Mutating an antibody Fv against a Sulfolobaceae clan AA aspartic protease

Target protease: MNLDLEVEGVTVKFKIDSGFDGECLVSYDIFRSLPGEELEGPPVRLSDGNMYATMMKMVKIKFLGKEIYAICIANSFINKNLIGEKLLERLQIILDYKNLQVKDP

Starting Fv: VH: QVQLQQSGAELMKPGASVKISCKATGYTSIYAVMEWVKQRPGHGLEWIGEIVHYFQRKHYNEKFKGKATFTADKSSNTAYMQLSSLTSEDSAVYYCARGDAWYIDDVIYWGQGTSVTVSS VL: DIKMTQSPSSMYASLGERVTITCKASQDIGNSLNWFQQKPGKSPKTLIYRTSKLADGVPSRFSGSGSGQDYSLTISSLEYEDMGIYYCLQQFNLEGTFGSGTKLEIK

The two are predicted to dock like this:
């Protein structure tokens, strides 16, 4: 299942991956273009069974008109854009507030 | 239990600079945000801006760009705000407040305030 | 650039009355709204965050509600200790705007 999110003003197509225990993983090309301080990130296990060292940045993500800070990770050998369980939780909070406006007159 | 301890009152001359500190204890989060707020005597609260503590991402109210500068010391969990080129308009109480970027921009804990008085 | 219109600017109320203070945003702010109380000579105290969540240690007579552009703080039964100035803050797009404040006095 895919979701487009605006990351630092640029639309990025993500695959939703409930097995990814982080917020955001972006391809290295996207990661290099993102603003902000780069920090050493946590290792990540991907579907190939391997652990990868990562770098991370805190970036602005826009969803339903609301901007939030989120942590995106990358590795130079990974060419994927993934949304993990932690970001899905945060996006659901934003969605729930929008639904309350519709649902509770 | 979160506590925010600000540096003490400052009496300053026009044209000088001042640096206010805010040390947080009892809370650590990679999403930790320090908000800075101005209140002139007899006036309401005015948002100056914020700094994301560990990633150093900064946002300033446009009115305060060039006036206020945020920094943070990750190792001591201390944030700083420097005010430059002080004038009488900068005489105010300045508050820090702790938020967390994980939730929808919560602002929960407040410092005690730092009074800055700019003499004529 | 989101503007916040807070009303009333001041009010008098009797002990035990229901008090309602409002903030209206110039656009939908997605429930990204906090309420604070400030007493003379003191720092602000958070009452409500995310529109309706009661902060720790805040009496249950305080409640928040609203959505979209329109938000309210309600005190169900006014007590003497509730005198002070009340502020809202929105931070929908990572930039903050305070309401102008509501001074609440007991008559």
């Amino acid at each position: 299942m895919n979701l487009d999110l605006e990351v630092e003003g640029v639309t990025v197509k993500f695959k939703i991956d409930s097995g990814f225990d982080g917020e955001c993983l972006v391809s290295y090309d996207i990661f290099r273009s993102l603003p902000g301080e780069e920090l050493e990130g946590p290792p990540v296990r991907l579907s190939d069974g391997n652990m990868y060292a990562t770098m991370m940045k805190m970036v602005k993500i826009k969803f339903l008109g609301k901007e939030i800070y989120a942590i995106c990770i990358a590795n130079s050998f990974i060419n994927k854009n993934l949304i993990g369980e932690k970001l899905l939780e945060r996006l659901q909070i934003i969605l729930d507030y929008k639904n309350l406006q519709v649902k509770d007159p | 239990q979160v506590q925010l301890q600000q540096s003490g009152a400052e009496l300053m001359k026009p044209g000088a600079s001042v640096k206010i500190s805010c040390k947080a204890t009892g809370y650590t989060s990679i999403y930790a945000v320090m908000e800075w707020v101005k209140q002139r005597p007899g006036h309401g609260l005015e948002w100056i801006g914020e700094i994301v503590h560990y990633f150093q991402r900064k946002h300033y109210n446009e009115k305060f760009k060039g006036k206020a500068t945020f920094t943070a010391d990750k190792s001591s969990n201390t944030a700083y705000m420097q005010l430059s080129s002080l004038t009488s308009e900068d005489s105010a109480v300045y508050y820090c407040a702790r938020g967390d970027a994980w939730y929808i921009d919560d602002v929960i804990y407040w410092g005690q305030g730092t009074s800055v008085t700019v003499s004529s | 650039d989101i503007k916040m219109t807070q009303s009333p600017s001041s009010m008098y109320a009797s002990l035990g009355e229901r008090v309602t203070i409002t903030c209206k945003a110039s656009q939908d702010i997605g429930n990204s709204l906090n309420w604070f109380q400030q007493k003379p000579g003191k720092s602000p105290k958070t009452l409500i965050y995310r529109t309706s969540k009661l902060a720790d240690g805040v009496p249950s007579r305080f409640s928040g509600s609203g959505s979209g552009q329109d938000y309210s703080l309600t005190i169900s039964s006014l007590e003497y200790e509730d005198m002070g100035i009340y502020y809202c803050l929105q931070q929908f797009n990572l930039e903050g705007t305070f309401g102008s404040g509501t001074k609440l006095e007991i008559k």

In the starting model, the heavy chain (HC) covered a hydrophobic patch formed by target strand residues M58, Y69 and I71, plus nearby M56 and L39, and reached helix residue R90. The light chain (LC) lay along target G65, K66 and E67. Charged target residues, including E8, E23, E37 and K60, surrounded the patch.

Binder residues below carry HC or LC, numbered sequentially along each chain, and all others belong to the target. Nothing was measured: every structure and outcome came from a prediction model. Each variant was compared with the parent, meaning the best design up to that point.

1. With HC I104R, LC D28E and LC R50P, predicted binding was about unchanged. HC R104 touched target Y69, where the isoleucine had touched K66. LC E28 kept the salt bridge to K98 but lost the hydrogen bond to Q101, and LC position 50 only grazed Y97 either way. New backbone hydrogen bonds from LC F92 and LC L94 to E67 may have offset the losses. The parent stayed.

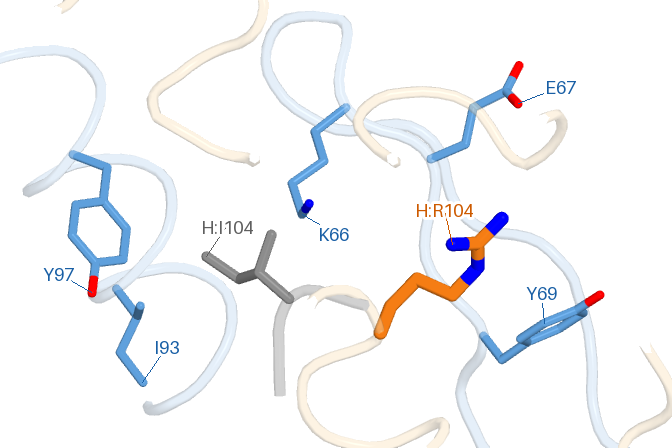
HC I104R near target K66, E67 and Y69, with the old side chain gray, the new one orange and target residues blue. Throughout, dashed lines are the polar contacts of just the one model drawn; the text follows the consensus of the predictions, so the two can differ.

2. The variant with HC K58T, LC S32D and LC N93T looked like a better binder than the parent in the model. LC D32 formed a salt bridge with target K66, which the serine had hardly reached, and LC T93 settled against E67. HC position 58, previously without a lasting contact, gained a backbone hydrogen bond to K60. An added acid near one target lysine and a removed base near another plausibly helped, though neither was tested alone. All three mutations were carried forward.

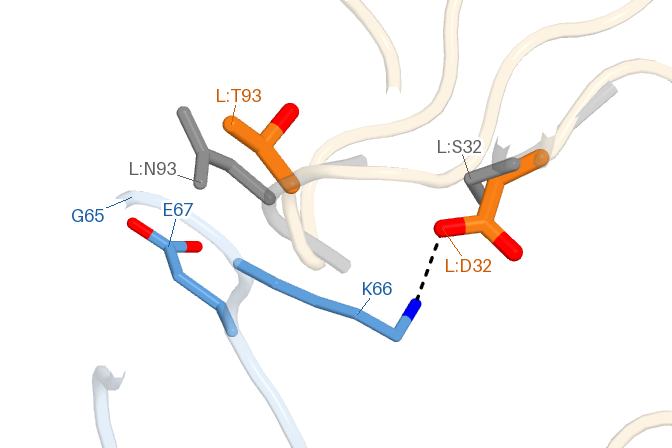
LC N93T and LC S32D beside target G65, K66 and E67.

3. HC E50L, HC V52D and HC A101I made the Fv a far poorer predicted binder. HC L50 could not keep the glutamate's hydrogen bond to target Y69. HC D52 lost the valine's contact with that ring and put a carboxylate against M58, while HC I101 kept the alanine's contacts. Shielding a charge from water on a hydrophobic patch is costly, which may explain part of the drop. The parent stayed.

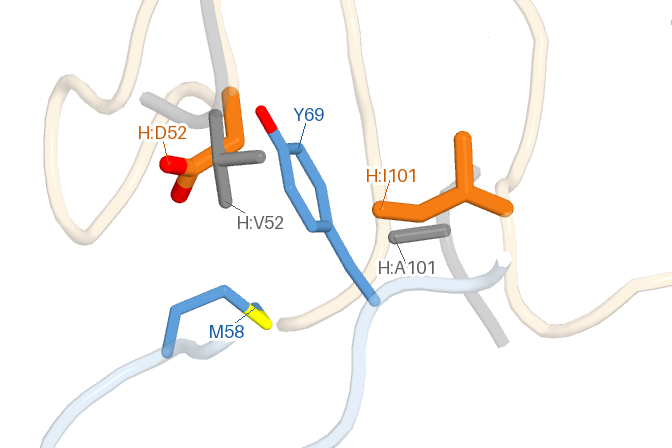
HC A101I and HC V52D beside target M58 and Y69.

4. Carrying HC Y31F, HC V52I and LC A55G, the Fv was predicted to bind less tightly than the parent. Without the hydroxyl, HC F31 lost the hydrogen bond to target E23, though it gained contact with R90. HC I52 still touched M58 and Y69, but HC E50 no longer lay against Y69, suggesting that the extra carbon disturbed a snug fit. LC position 55 remained off the interface. None was kept.

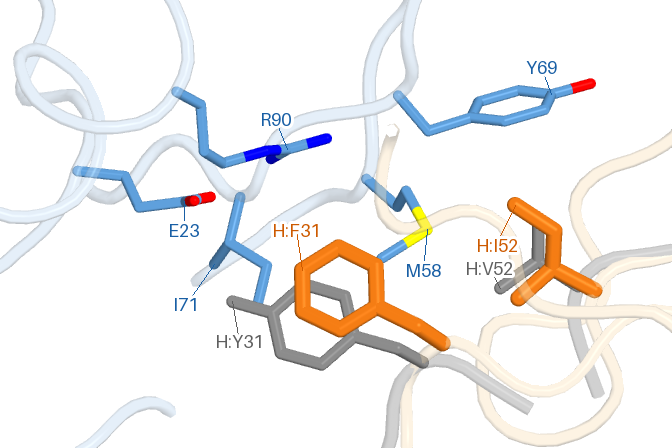
HC Y31F and HC V52I among target E23, M58, Y69, I71 and R90.

5. With HC V52W, HC R57G and LC G30P, predicted binding was badly impaired. The arginine had made a salt bridge to target E8 and a hydrogen bond to the M58 backbone, and glycine replaced neither. HC T58 and HC H59 also lost their hydrogen bonds to K60. HC W52 reached only the valine's partners, and new contacts from LC P30 to K98 and Q101 apparently did not compensate. The parent stayed.

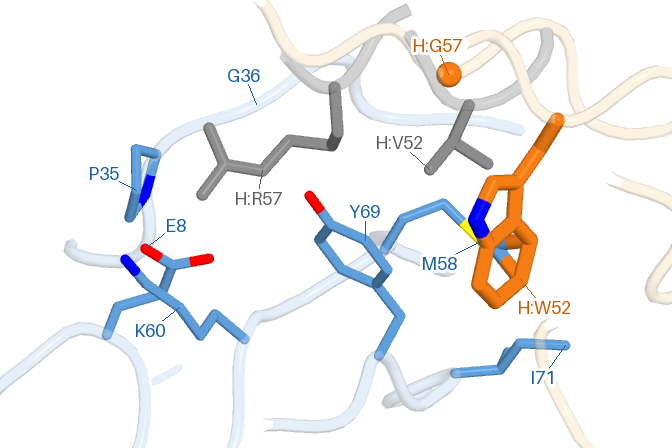
HC R57G and HC V52W near target E8, M58, K60 and Y69.

6. The LC G30S, LC F92I and LC L94P variant looked like a worse binder in the model. LC I92 lost the contact with target G65 and the backbone hydrogen bond to E67. The leucine had spanned K60, E67, I68 and Y69, whereas LC P94 touched only E67 and, lacking a backbone NH, could not donate a hydrogen bond. LC S30 bonded to K98, but LC D28 lost its salt bridge there. A looser hold on the E67 strand was the likely cost, and none was kept.

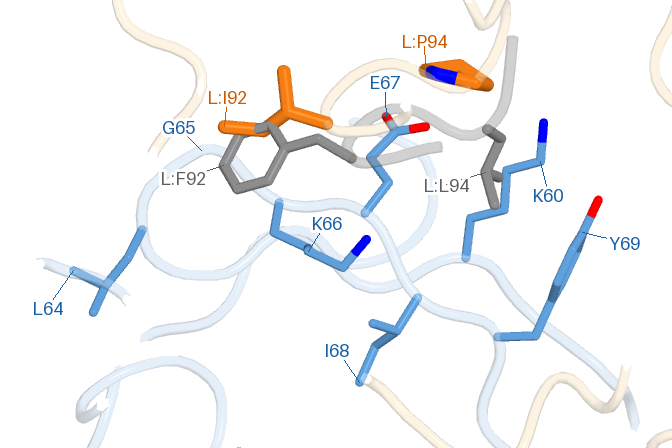
LC F92I and LC L94P along target K60 and L64 through Y69.

7. HC A101F, LC F92D and LC L94E made the Fv a far poorer predicted binder. The model could not place it reliably, so there were no new contacts to read. Possibly two acids replacing hydrophobic residues near target E67, plus a large ring where alanine had met Y69, were too much to accommodate. The parent stayed.

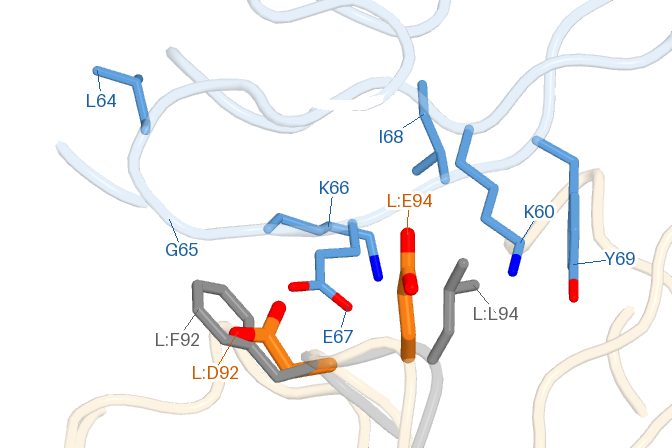
LC L94E and LC F92D, laid onto the parent's pose, beside target K60 and L64 through Y69.

8. With HC Y54W, HC W102S and LC G30Y, the Fv was expected to bind much less tightly. HC W102 had lain against target E23 and R90, while serine offered only a backbone hydrogen bond to R90. HC W54 remained marginal, and LC Y30 bonded to K98 as LC D28 lost its salt bridge there. Lost side-chain cover over R90 may have mattered, although the backbone bonds from HC T58 to K60 and LC F92 to E67 also went. None was kept.

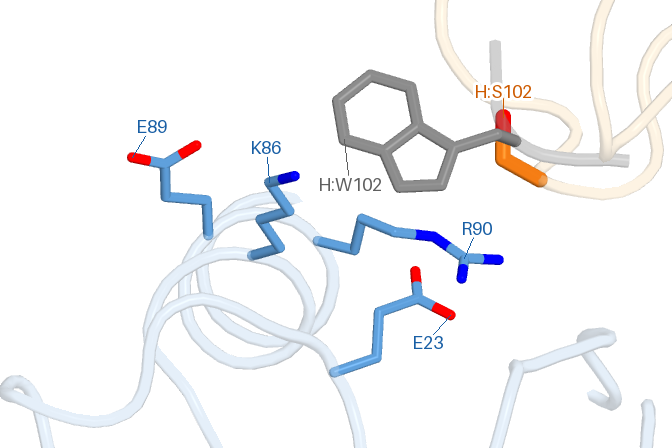
HC W102S near target E23, K86, E89 and R90.

9. With HC W102M, LC E95S and LC G96K, predicted binding improved. HC M102 gave up target E23 but still rested on R90, whose long aliphatic stem suits a flexible hydrophobic partner. HC Y54 gained contact with L39, while HC Y31 lost its hydrogen bond to E23. LC S95 only brushed E67 and LC K96 made no lasting contact. The contacts did not clearly explain the gain, though a less negative loop near E67 may have helped. All three were carried into the new parent.

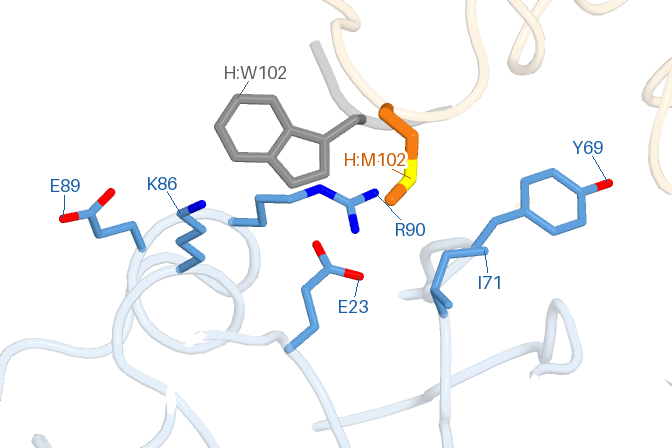
HC W102M near target E23, Y69, I71 and R90.

10. The HC A101V, HC D106S and LC Q91S variant looked neither better nor worse than the parent in the model. HC V101 kept the contact with target Y69 and the backbone hydrogen bond to R90, and also reached M58. The other two positions stayed clear of the target. There seemed to be room for valine, but no net benefit emerged, so the parent stayed.

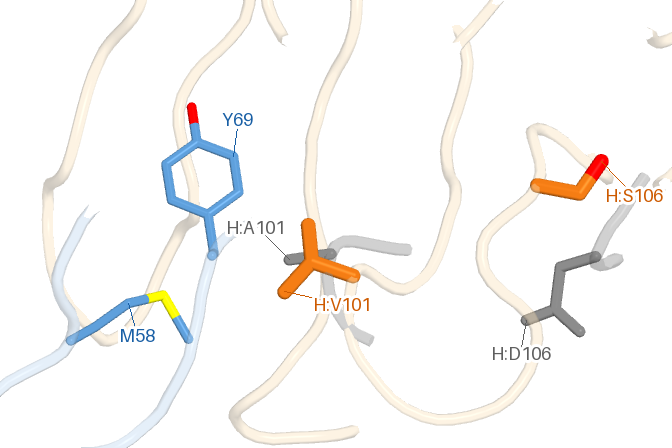
HC A101V and HC D106S, shown with target M58 and Y69.

11. HC Y31M, HC V52I and LC L94V made the Fv a far poorer predicted binder. HC M31 added target Y69 to its partners, and the shorter LC V94 no longer reached I68. HC I52 kept the valine's contacts, but as in variant 4, HC E50 stopped lying against Y69. These modest changes hardly accounted for so large a drop, though they hinted that shape mattered as well as hydrophobicity. None was kept.

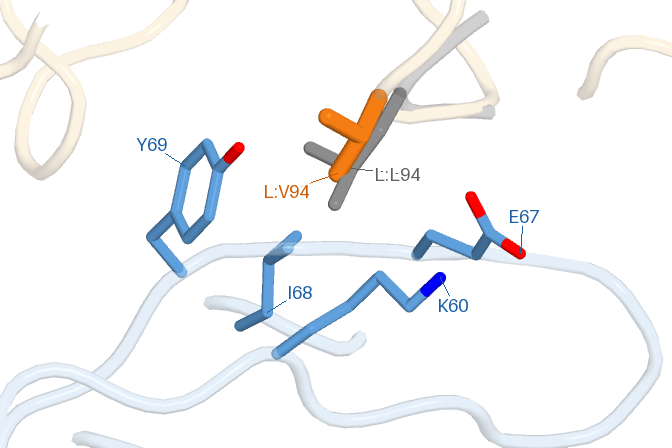
LC L94V beside target K60, E67, I68 and Y69.

12. Carrying HC F55I, LC D32N and LC T93V, the Fv was predicted to bind much less tightly. The phenylalanine had spanned target L39, M56, M58 and I71, whereas isoleucine reached only L39 and M58. Neutral LC N32 made a hydrogen bond to K66 in place of the salt bridge, and LC V93 still touched E67. The Fv also moved on the target, perhaps because both chains had lost some grip. The parent stayed.

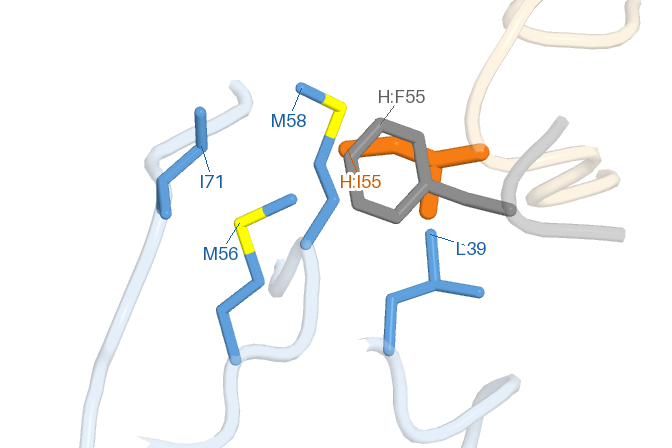
HC F55I among target L39, M56, M58 and I71.

13. With HC R57Y, HC A101I and LC T93S, predicted binding was impaired. HC Y57 touched more of the target, including V59, K60 and Y69, and removed a positive charge near K60. However, it traded the E8 salt bridge for a hydrogen bond and lost the bond to the M58 backbone, probably a poor exchange. HC I101 reached M58 while HC V52 lost it, and LC S93 scarcely met E67. None was kept.

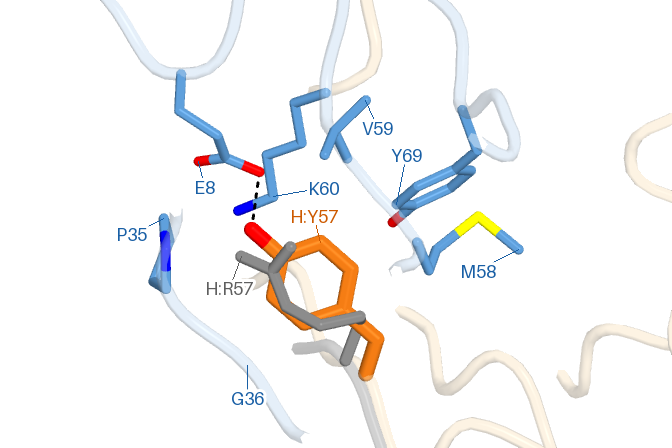
HC R57Y near target E8, M58, V59, K60 and Y69.

14. The HC E50Y, HC Q56R and HC M102A variant looked like a far worse binder in the model. HC Y50 touched target Y69 without the glutamate's hydrogen bond, and HC A102 hardly reached R90, echoing variants 3 and 8. HC T58 and HC H59 lost their hydrogen bonds to K60. A new salt bridge from HC R56 to E37 apparently could not cover these losses, and the parent stayed.

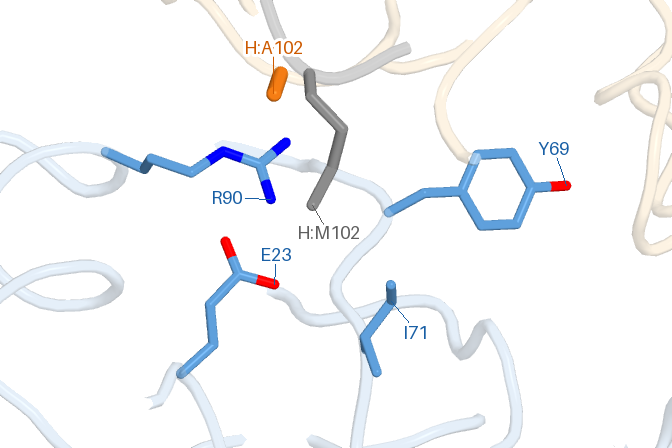
HC M102A near target E23, Y69, I71 and R90.

15. HC V52F, LC G30Q and LC L94E made the Fv a poorer predicted binder. LC E94 gained a salt bridge to target K60 and a hydrogen bond to Y69, but lost I68 and sat near the like-charged E67. LC Q30 bonded to the L64 backbone. HC F52 kept the valine's partners, yet the Fv shifted and HC E50 lost its hold on Y69, possibly through crowding. None was kept.

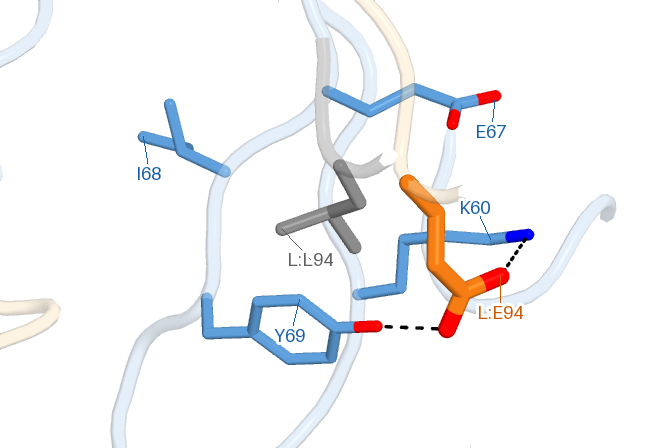
LC L94E beside target K60, E67, I68 and Y69.

The best design overall was variant 9, predicted to bind far better than the start and with a confidently modelled interface. It carried HC K58T, HC W102M, LC S32D, LC N93T, LC E95S and LC G96K.

Final Fv: VH: QVQLQQSGAELMKPGASVKISCKATGYTSIYAVMEWVKQRPGHGLEWIGEIVHYFQRTHYNEKFKGKATFTADKSSNTAYMQLSSLTSEDSAVYYCARGDAMYIDDVIYWGQGTSVTVSS VL: DIKMTQSPSSMYASLGERVTITCKASQDIGNDLNWFQQKPGKSPKTLIYRTSKLADGVPSRFSGSGSGQDYSLTISSLEYEDMGIYYCLQQFTLSKTFGSGTKLEIK

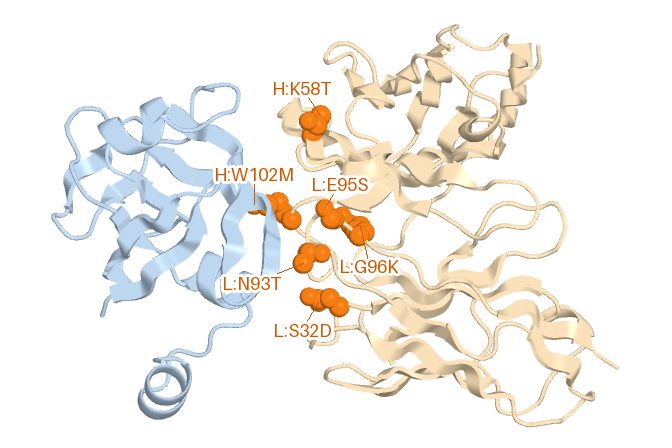
The final complex, with the target pale blue, the binder pale orange and side chains that differ from the start as orange spheres.

Since mutations always came in groups, the preferences at single positions are inferences. On the target's M58, Y69 and I71 patch, the predictions favored closely fitted hydrophobic side chains: aromatics at HC Y31 and HC F55, valine at HC 52, and alanine or valine at HC 101. Target R90 seemed to want a sizeable hydrophobic neighbour such as HC M102. Along target G65 to Y69, the predictions favored LC F92, LC T93 and LC L94, with the backbone hydrogen bonds to E67 intact.

The favored polar pairs were HC E50 with Y69, HC R57 with E8 and the M58 backbone, HC T58 and HC H59 with K60, and LC D32 with K66. The predictions argued against extra bulk or charge at HC 52, tiny residues at HC 102, and acids, proline or a shorter side chain at LC 94. New contacts at the rim, from LC 30 or HC 56, never rescued a variant that also altered these central positions.